Scientist: The target is 5-hydroxyisourate hydrolase from Saccharomycetales: MTARPPITCHVLDTAKGKPAQNVEISLYKKTSDFELIGTSSTNSDGRVPSWNIDSSAPVLQATNGSWTLETGIYRLDFNIDNYYGSQPHFFPSVSIHFEVTDPSQHYHVPLLLSPFSYSTYRGS

The starting design is an 89-residue minibinder: GYPINFDLEVDDDDELERGLLRVVRETNKAMAKHKDIDVTITQYVRLAKMLAVVGAVMSVQAGRLEARARAAGLRLRIEVILVDLSGLQ

This is the structural model for those sequences.
């Protein structure tokens, strides 16, 4: 069992009133450019319980499939096309940029998703 | 109109997000059956840290629901009430 990751997501289908399952998510950290550091897919509750961290990614110094949060600019990419499939929707993907200024805090980034709009807020 | 009342305890992000999903789901069910609906959402908050975000997040979603209902020719009115219980500890 692993501790809750320092970055978590919750994808909510706010048109249907259901969690959004099987949304593919990619997590990037900026150095000179954004570099992929992990991937996940939302579970039946619309959450990311863990990340598949690339242990070869030079920016995180990952160890044993876990990682330490560092200060800096991150980006979450949500694959919206894979969630909706053929259902009409406006966004093929959603990208949310955020900054970690205190790595001892937890960063919760929900996506409140509908076919033609979305919003987010910073949770903890 | 047809009345719906939600009484939500909202002390962390999980409760906020679950409550929001329930509001949307149950309001959708009512919109399938009624053309004139009055919703009251009362959010009870015991942790001061949640006060900054709770009402704003729910109010945005309430506005989206109202706009969707209007586009479908329905009357939907949503009142969002915040009850600050953080001083009772």
């Amino acid at each position: 069992m692993t501790a809750r990751p320092p970055i978590t997501c919750h994808v909510l289908d706010t048109a249907k009133g259901k969690p959004a399952q099987n949304v593919e998510i990619s997590l990037y950290k900026k150095t000179s450019d954004f570099e992929l550091i992990g991937t996940s897919s939302t579970n039946s509750d619309g959450r990311v319980p863990s990340w598949n961290i690339d242990s070869s990614a030079p920016v995180l110094q990952a160890t044993n499939g876990s990682w330490t949060l560092e200060t800096g600019i991150y980006r979450l990419d949500f694959n919206i096309d894979n969630y909706y499939g053929s259902q009409p929707h406006f966004f093929p993907s959603v990208s949310i940029h955020f900054e970690v200024t205190d790595p001892s805090q937890h960063y919760h980034v929900p996506l409140l998703l509908s076919p033609f709009s979305y919003s987010t807020y910073r949770g903890s | 109109g047809y009345p719906i009342n939600f009484d939500l305890e909202v002390d962390d992000d999980d409760e906020l997000e679950r409550g929001l999903l329930r509001v949307v789901r149950e309001t959708n069910k009512a919109m399938a059956k009624h053309k004139d609906i009055d919703v009251t959402i009362t959010q009870y908050v015991r942790l001061a840290k949640m006060l900054a975000v709770v009402g704003a997040v729910m109010s945005v979603q309430a506005g989206r629901l109202e706009a969707r209902a209007r586009a479908a020719g329905l009357r939907l009115r949503i009142e969002v009430i915040l009850v600050d219980l953080s001083g009772l500890q």

Where does it sit?

Colleague: Across several target strands and their neighbouring loops. On binder helix 1, Glu17 hydrogen-bonds to target His10, His108 and Tyr121, while Leu21 rests against target Leu12 and Gly17 through Pro19. Helix 2 brings Val53 and Val57 against target Tyr121. These structures and every effect we discuss come from computation, not experiment. Each candidate is built on the parent, the best design so far, and replaces it only by improving on it.

Scientist: Briefly: R18D/Q61I and binding?

Colleague: Predicted to improve it, so both swaps carry forward. Binder Arg18 has no stable contact, whereas Asp18 forms a salt bridge with target Arg47. On helix 2, Ile61 gives up glutamine's hydrogen bond to target Ser119 but stays against Thr14. Binder Leu20 and Val24 also gain packing. Better charge matching and a more hydrophobic surface may both help.

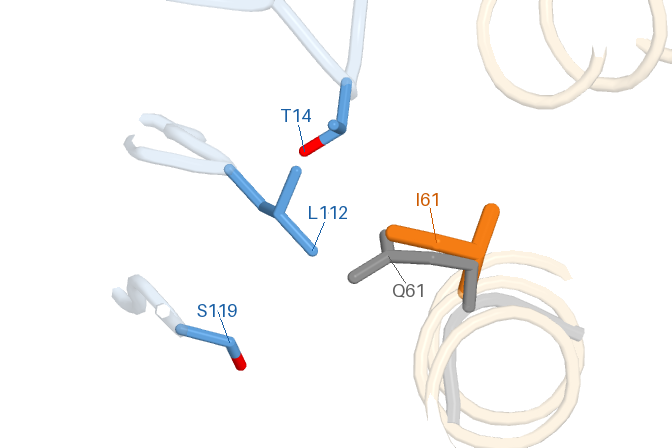
Q61I near target Thr14, Leu112 and Ser119, with the old side chain gray, the new one orange and target residues blue. Here and below, any dashes link polar atoms that lie close in one sampled model; the discussion ignores those that don't recur across predictions.

Scientist: Does L16F/L85A show enhanced affinity over the parent?

Colleague: Yes, predicted affinity is enhanced, and this becomes the parent. Binder Phe16 lies against target Tyr121 as leucine does, perhaps with a better fit between aromatic rings. Loop position 85 has no lasting contact either way, and binder Leu20 and Val24 lose some packing, so the contacts don't fully explain the gain.

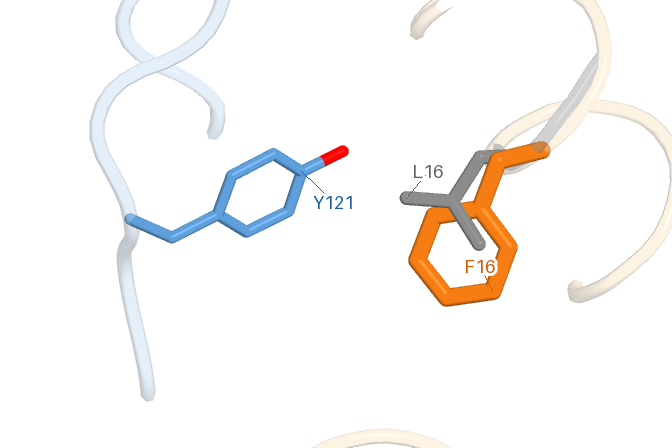
L16F beside target Tyr121.

Scientist: I'm curious whether D18Q/R68L leaves the target bound more firmly.

Colleague: No, far less firmly in the model. Neutral Gln18 only grazes target Arg47, losing the salt bridge. Leu68 cannot make the hydrogen bond that the parent's Arg68, on helix 2, donates to the backbone of target Ala15. Either polar loss could matter.

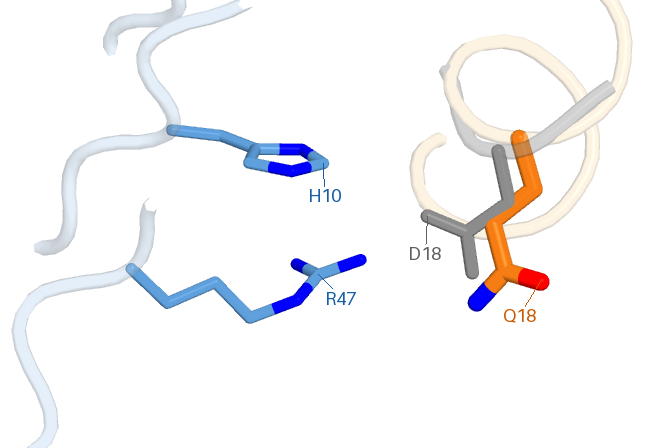
D18Q with target His10 and Arg47.

Scientist: What does L20F/I61V do to affinity?

Colleague: It sharply reduces predicted affinity. Binder Phe20 presses against target Leu12, Thr14 and Leu112, which leucine only brushes, while the shorter Val61 loses its hold on Thr14. The ring may crowd the site, or the lost isoleucine packing may outweigh anything it adds.

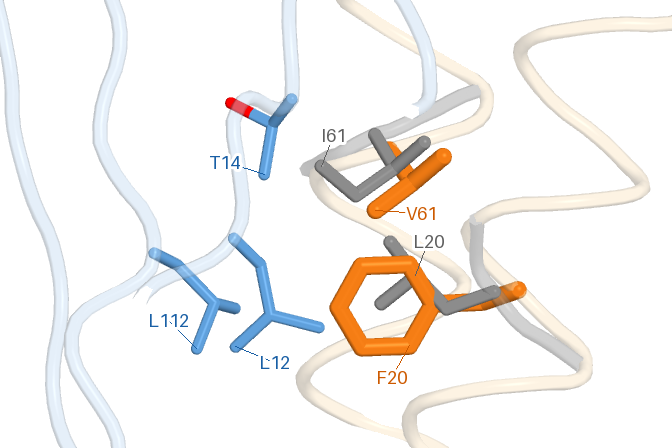
L20F/I61V among target Leu12, Thr14 and Leu112.

Scientist: What is the expected binding outcome of M50H/V53L?

Colleague: Likely impaired relative to the parent. On helix 2, His50 skims target Ser124, where methionine has no regular contact, and Leu53 meets target Tyr121 as valine does. Binder Glu17 loses its packing against that tyrosine, and binder Lys49 its hydrogen bond to target Ser124, suggesting a disturbed local fit.

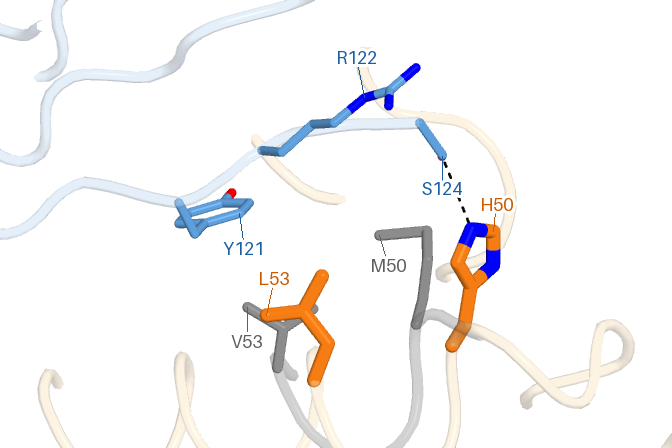
M50H/V53L near target Tyr121, Arg122 and Ser124.

Scientist: Is K29E/V80L a stronger binder than the parent, or a weaker one?

Colleague: Neither; it is predicted to bind about equivalently, so the parent stays. Position 29 on helix 1 and position 80 on strand 3 make no sustained target contact before or after, which probably explains why even a charge reversal is tolerated.

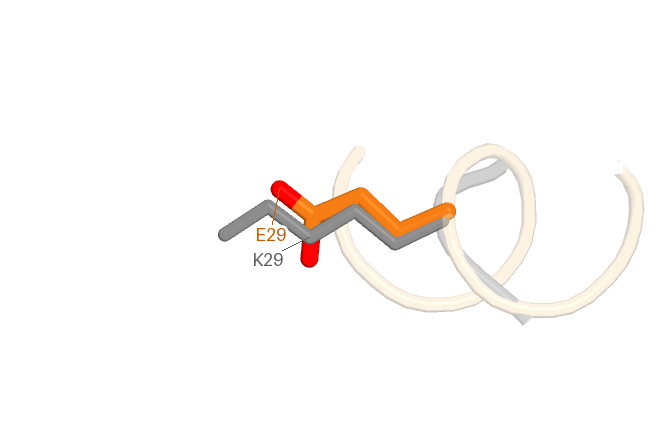
K29E, with no target residue near enough to draw.

Scientist: Briefly: V53L/V60I and binding?

Colleague: Essentially no predicted effect. Binder Leu53 stays on target Tyr121, and Ile60 just reaches target Ser119. Binder Lys49 again loses its hydrogen bond, apparently at little cost. Since Leu53 is tolerated here, the earlier setback may come from His50 or from that particular pairing.

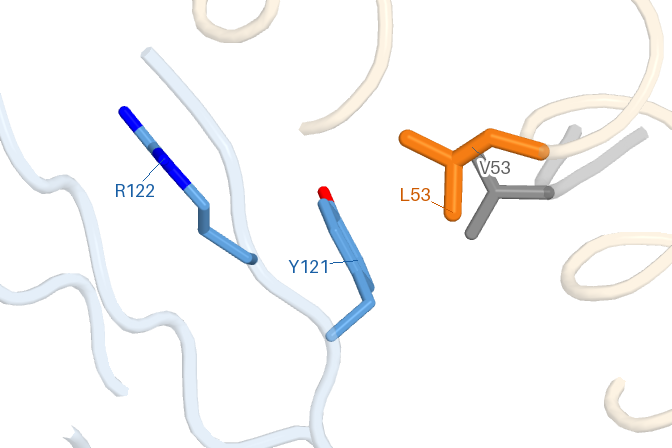
V53L beside target Tyr121 and Arg122.

Scientist: Does V54Y/V80L show enhanced affinity?

Colleague: No, computed affinity is comparable. Unlike valine, binder Tyr54 reaches target Tyr121, while position 80 stays out of contact. Binder Met50 also meets Tyr121 and binder Arg64 bonds to target Ser119, but the Lys49 bond goes. The added contacts bring no evident net benefit.

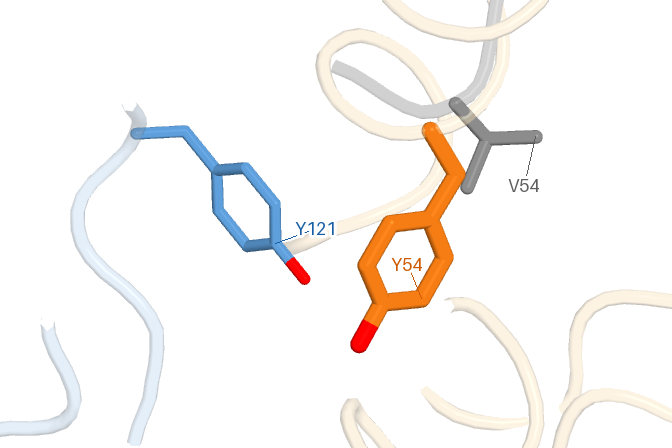
V54Y next to target Tyr121.

Scientist: I'd like to know whether E17D/V24S holds the target more firmly.

Colleague: No, much less firmly, by prediction. Binder Asp17 keeps the charge and the hydrogen bonds to target His10 and Tyr121, but loses the bond to His108 and the packing against Pro110 and Tyr121. Binder Ser24 trades valine's packing against target Gly17 for a hydrogen bond to the Thr14 backbone. Aspartate's shorter reach may be costly, as may losing a nonpolar side chain at 24.

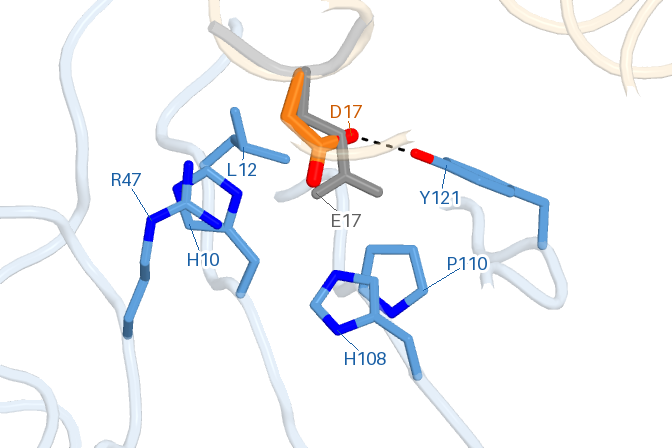
E17D amid target His10, His108, Pro110 and Tyr121.

Scientist: What does V24D/N28Q do to affinity?

Colleague: It greatly reduces modelled affinity. Binder Asp24 still lies against target Gly17, but covering a carboxylate without a partner probably carries a desolvation penalty. The longer Gln28 loses asparagine's hydrogen bond to the backbone of target Ala15. Binder Glu17 gains a salt bridge to target Arg47 but loses packing against Leu12 and Tyr121.

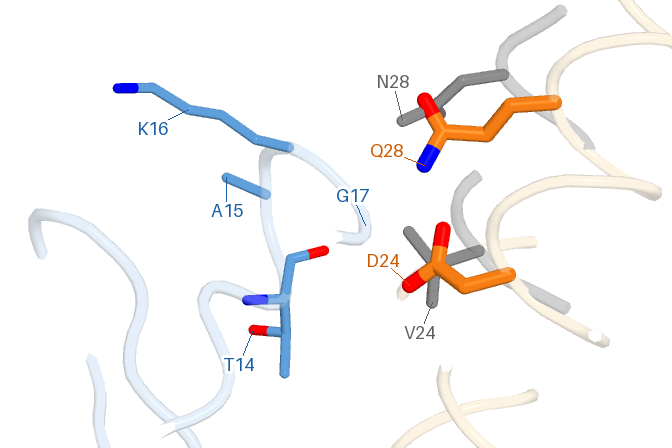
V24D/N28Q along target Thr14, Ala15, Lys16 and Gly17.

Scientist: What binding outcome should we expect from D13Y/L21H?

Colleague: Likely severely impaired. In the parent, binder Asp13 fits against target His108 and Gly123 and bonds to the Ser124 backbone, while binder Leu21 covers the patch around target Leu12. This candidate cannot be placed reliably, so its contacts are unknown. Bulk at 13 or polarity at 21 could be responsible.

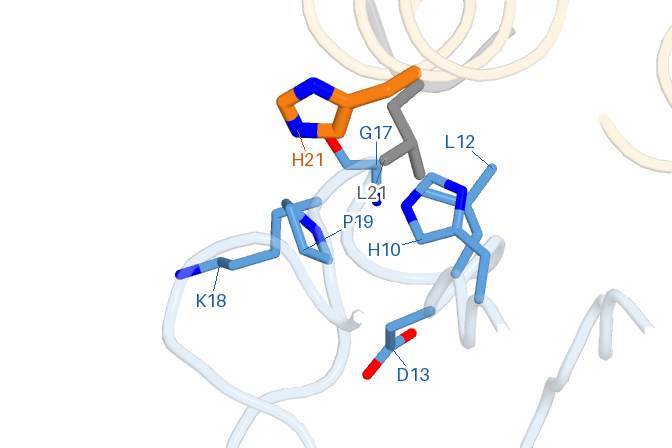
L21H near target Leu12, Gly17, Lys18 and Pro19.

Scientist: Which describes F16Q/E17H, a stronger binder or a weaker one?

Colleague: A far weaker one, the prediction says. The swaps remove both the ring against target Tyr121 and the carboxylate that bonds to target His10, His108 and Tyr121. No dependable arrangement of the complex emerges, so blaming those losses is an inference from the parent.

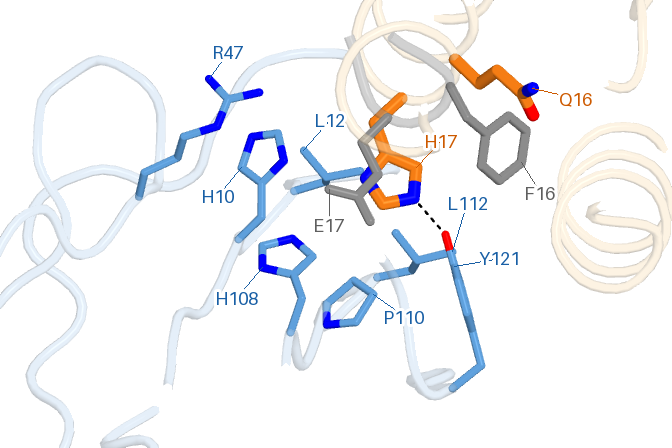
F16Q/E17H with target His10, His108 and Tyr121.

Scientist: Briefly: D14P/R25G and binding?

Colleague: Predicted to impair it badly. Binder Pro14 loses aspartate's salt bridge to target Arg47, and Gly25 scarcely reaches target Gly17, where arginine packs. Binder Glu17 picks up a bridge to Arg47 but loses its bond to target Tyr121. Proline and glycine both tend to destabilize helices, so helix 1 itself may suffer.

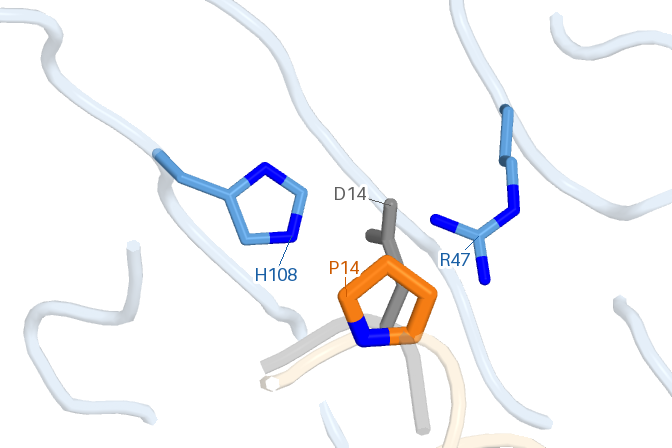
D14P near target Arg47 and His108.

Scientist: Does Q43M/V53A enhance affinity over the parent?

Colleague: No, expected affinity is comparable. Binder position 43, on strand 2, engages the target with neither side chain, and even the small Ala53 still contacts target Tyr121. Valine's branching seems dispensable there.

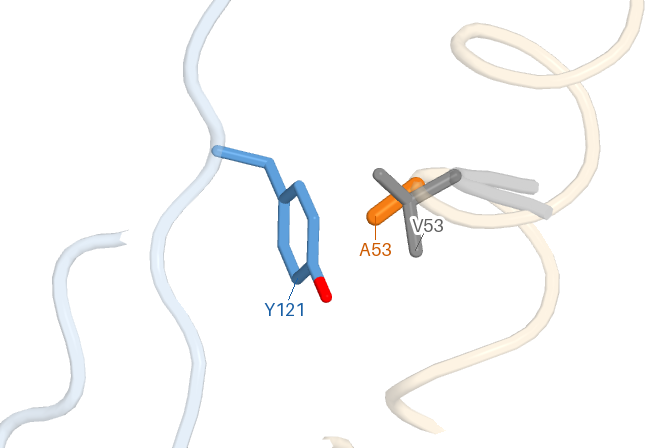
V53A beside target Tyr121.

Scientist: I wonder whether E17V/R68V leaves the target more firmly bound.

Colleague: No, far less firmly, as modelled. Binder Val17 keeps only the packing against target Leu12, since its side chain cannot hydrogen-bond. Val68 loses arginine's bond to the backbone of target Ala15, and binder Asp13 exchanges target His108 and Ser124 for Tyr121. Both swaps strip polar contacts, so they may share the blame.

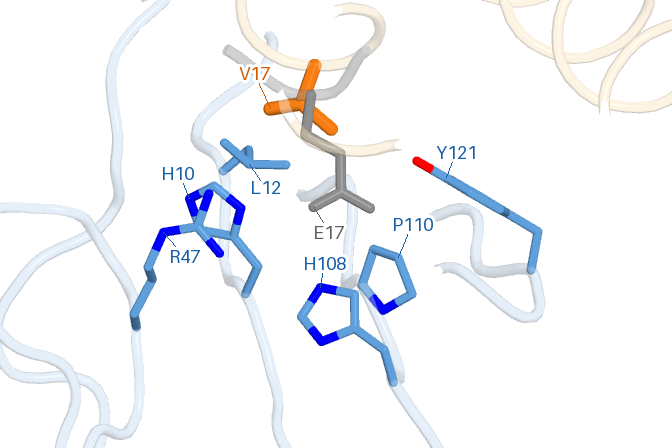
E17V among target His10, Leu12, His108 and Tyr121.

Scientist: What does F16I/V53W do to affinity?

Colleague: It reduces predicted affinity steeply. Both binder positions touch target Tyr121 in the parent, but this candidate's placement is too uncertain to read contacts from. Tryptophan may overfill a spot that accepts alanine, valine or leucine, and losing the ring at 16 may also hurt.

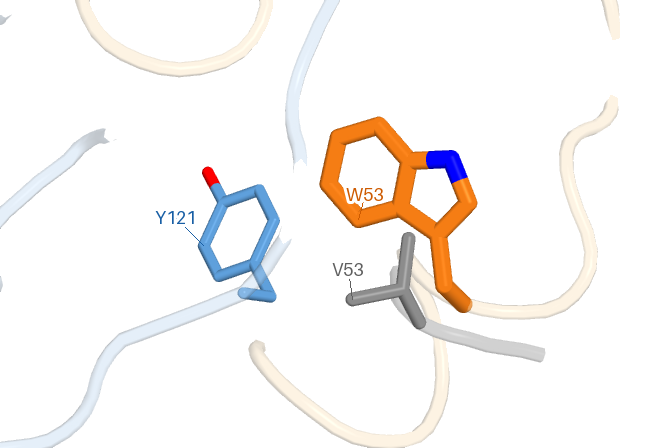
V53W next to target Tyr121.

Scientist: Give me the expected binding outcome of D13I/R25Y.

Colleague: Likely comparable to the parent. Binder Ile13 keeps target His108 and gains Tyr121, while giving up Gly123 and the bond to the Ser124 backbone. Binder Tyr25 keeps target Gly17 and adds Lys18. New packing may offset the lost contacts.

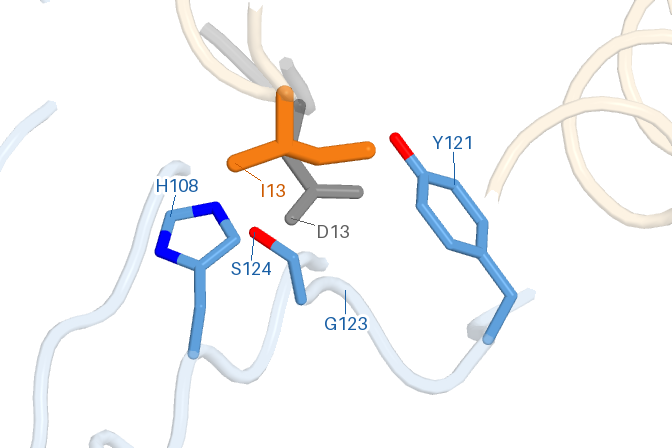
D13I with target His108, Tyr121, Gly123 and Ser124.

Scientist: Is F16W/E17D a stronger or a weaker binder?

Colleague: A much weaker one in the prediction. Binder Trp16 stays against target Tyr121. Asp17 this time keeps glutamate's hydrogen-bond partners, but loses its packing against target Leu12, Pro110 and Tyr121. Both Asp17 candidates lose packing and fare poorly, suggesting that glutamate's extra methylene matters, though neither isolates the swap.

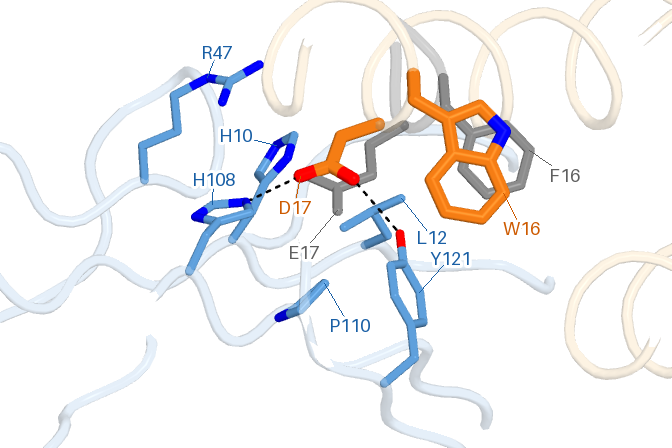
F16W/E17D near target His10, Leu12, His108, Pro110 and Tyr121.

Scientist: Which design is best overall?

Colleague: The one carrying R18D/Q61I and L16F/L85A, which is predicted to bind far better than the start and has a confidently modelled interface: GYPINFDLEVDDDDEFEDGLLRVVRETNKAMAKHKDIDVTITQYVRLAKMLAVVGAVMSVIAGRLEARARAAGLRLRIEVILVDASGLQ

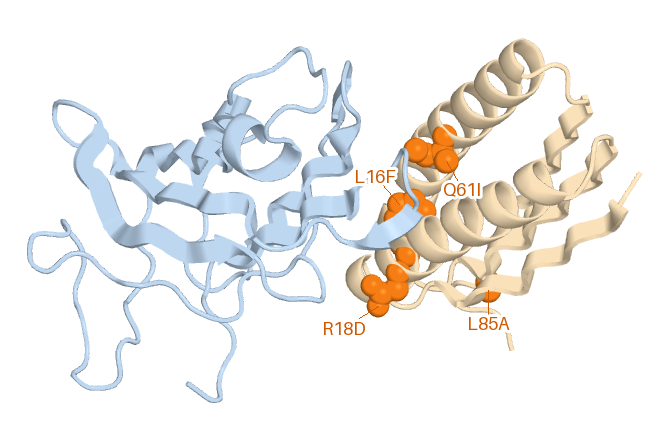
The whole final complex, with the target pale blue, the binder pale orange and side chains that differ from the start as orange spheres.

Scientist: So what does this target want from a binder?

Colleague: The swaps come in pairs, so individual roles are inferred. The predictions favor glutamate at binder position 17, long enough to bond to target His10, His108 and Tyr121 while packing against Leu12 and Pro110. Beside it, they favor acidic residues at 14 and 18, facing target Arg47.

Around that polar centre they favor fitted nonpolar side chains: binder Phe16, Val57 and a small or medium residue at 53 against target Tyr121, binder Leu21 and Val24 over target Gly17, and binder Ile61 against target Thr14. Binder Asn28 and Arg68 supply hydrogen bonds to the backbone of target Ala15.

Binder positions 13, 25 and 54 allow some variation. The predictions argue against shortening or neutralizing Glu17, dropping the acids that meet target Arg47, putting polar residues at 21 or 24, adding large rings at 20 or 53, and placing proline or glycine in helix 1.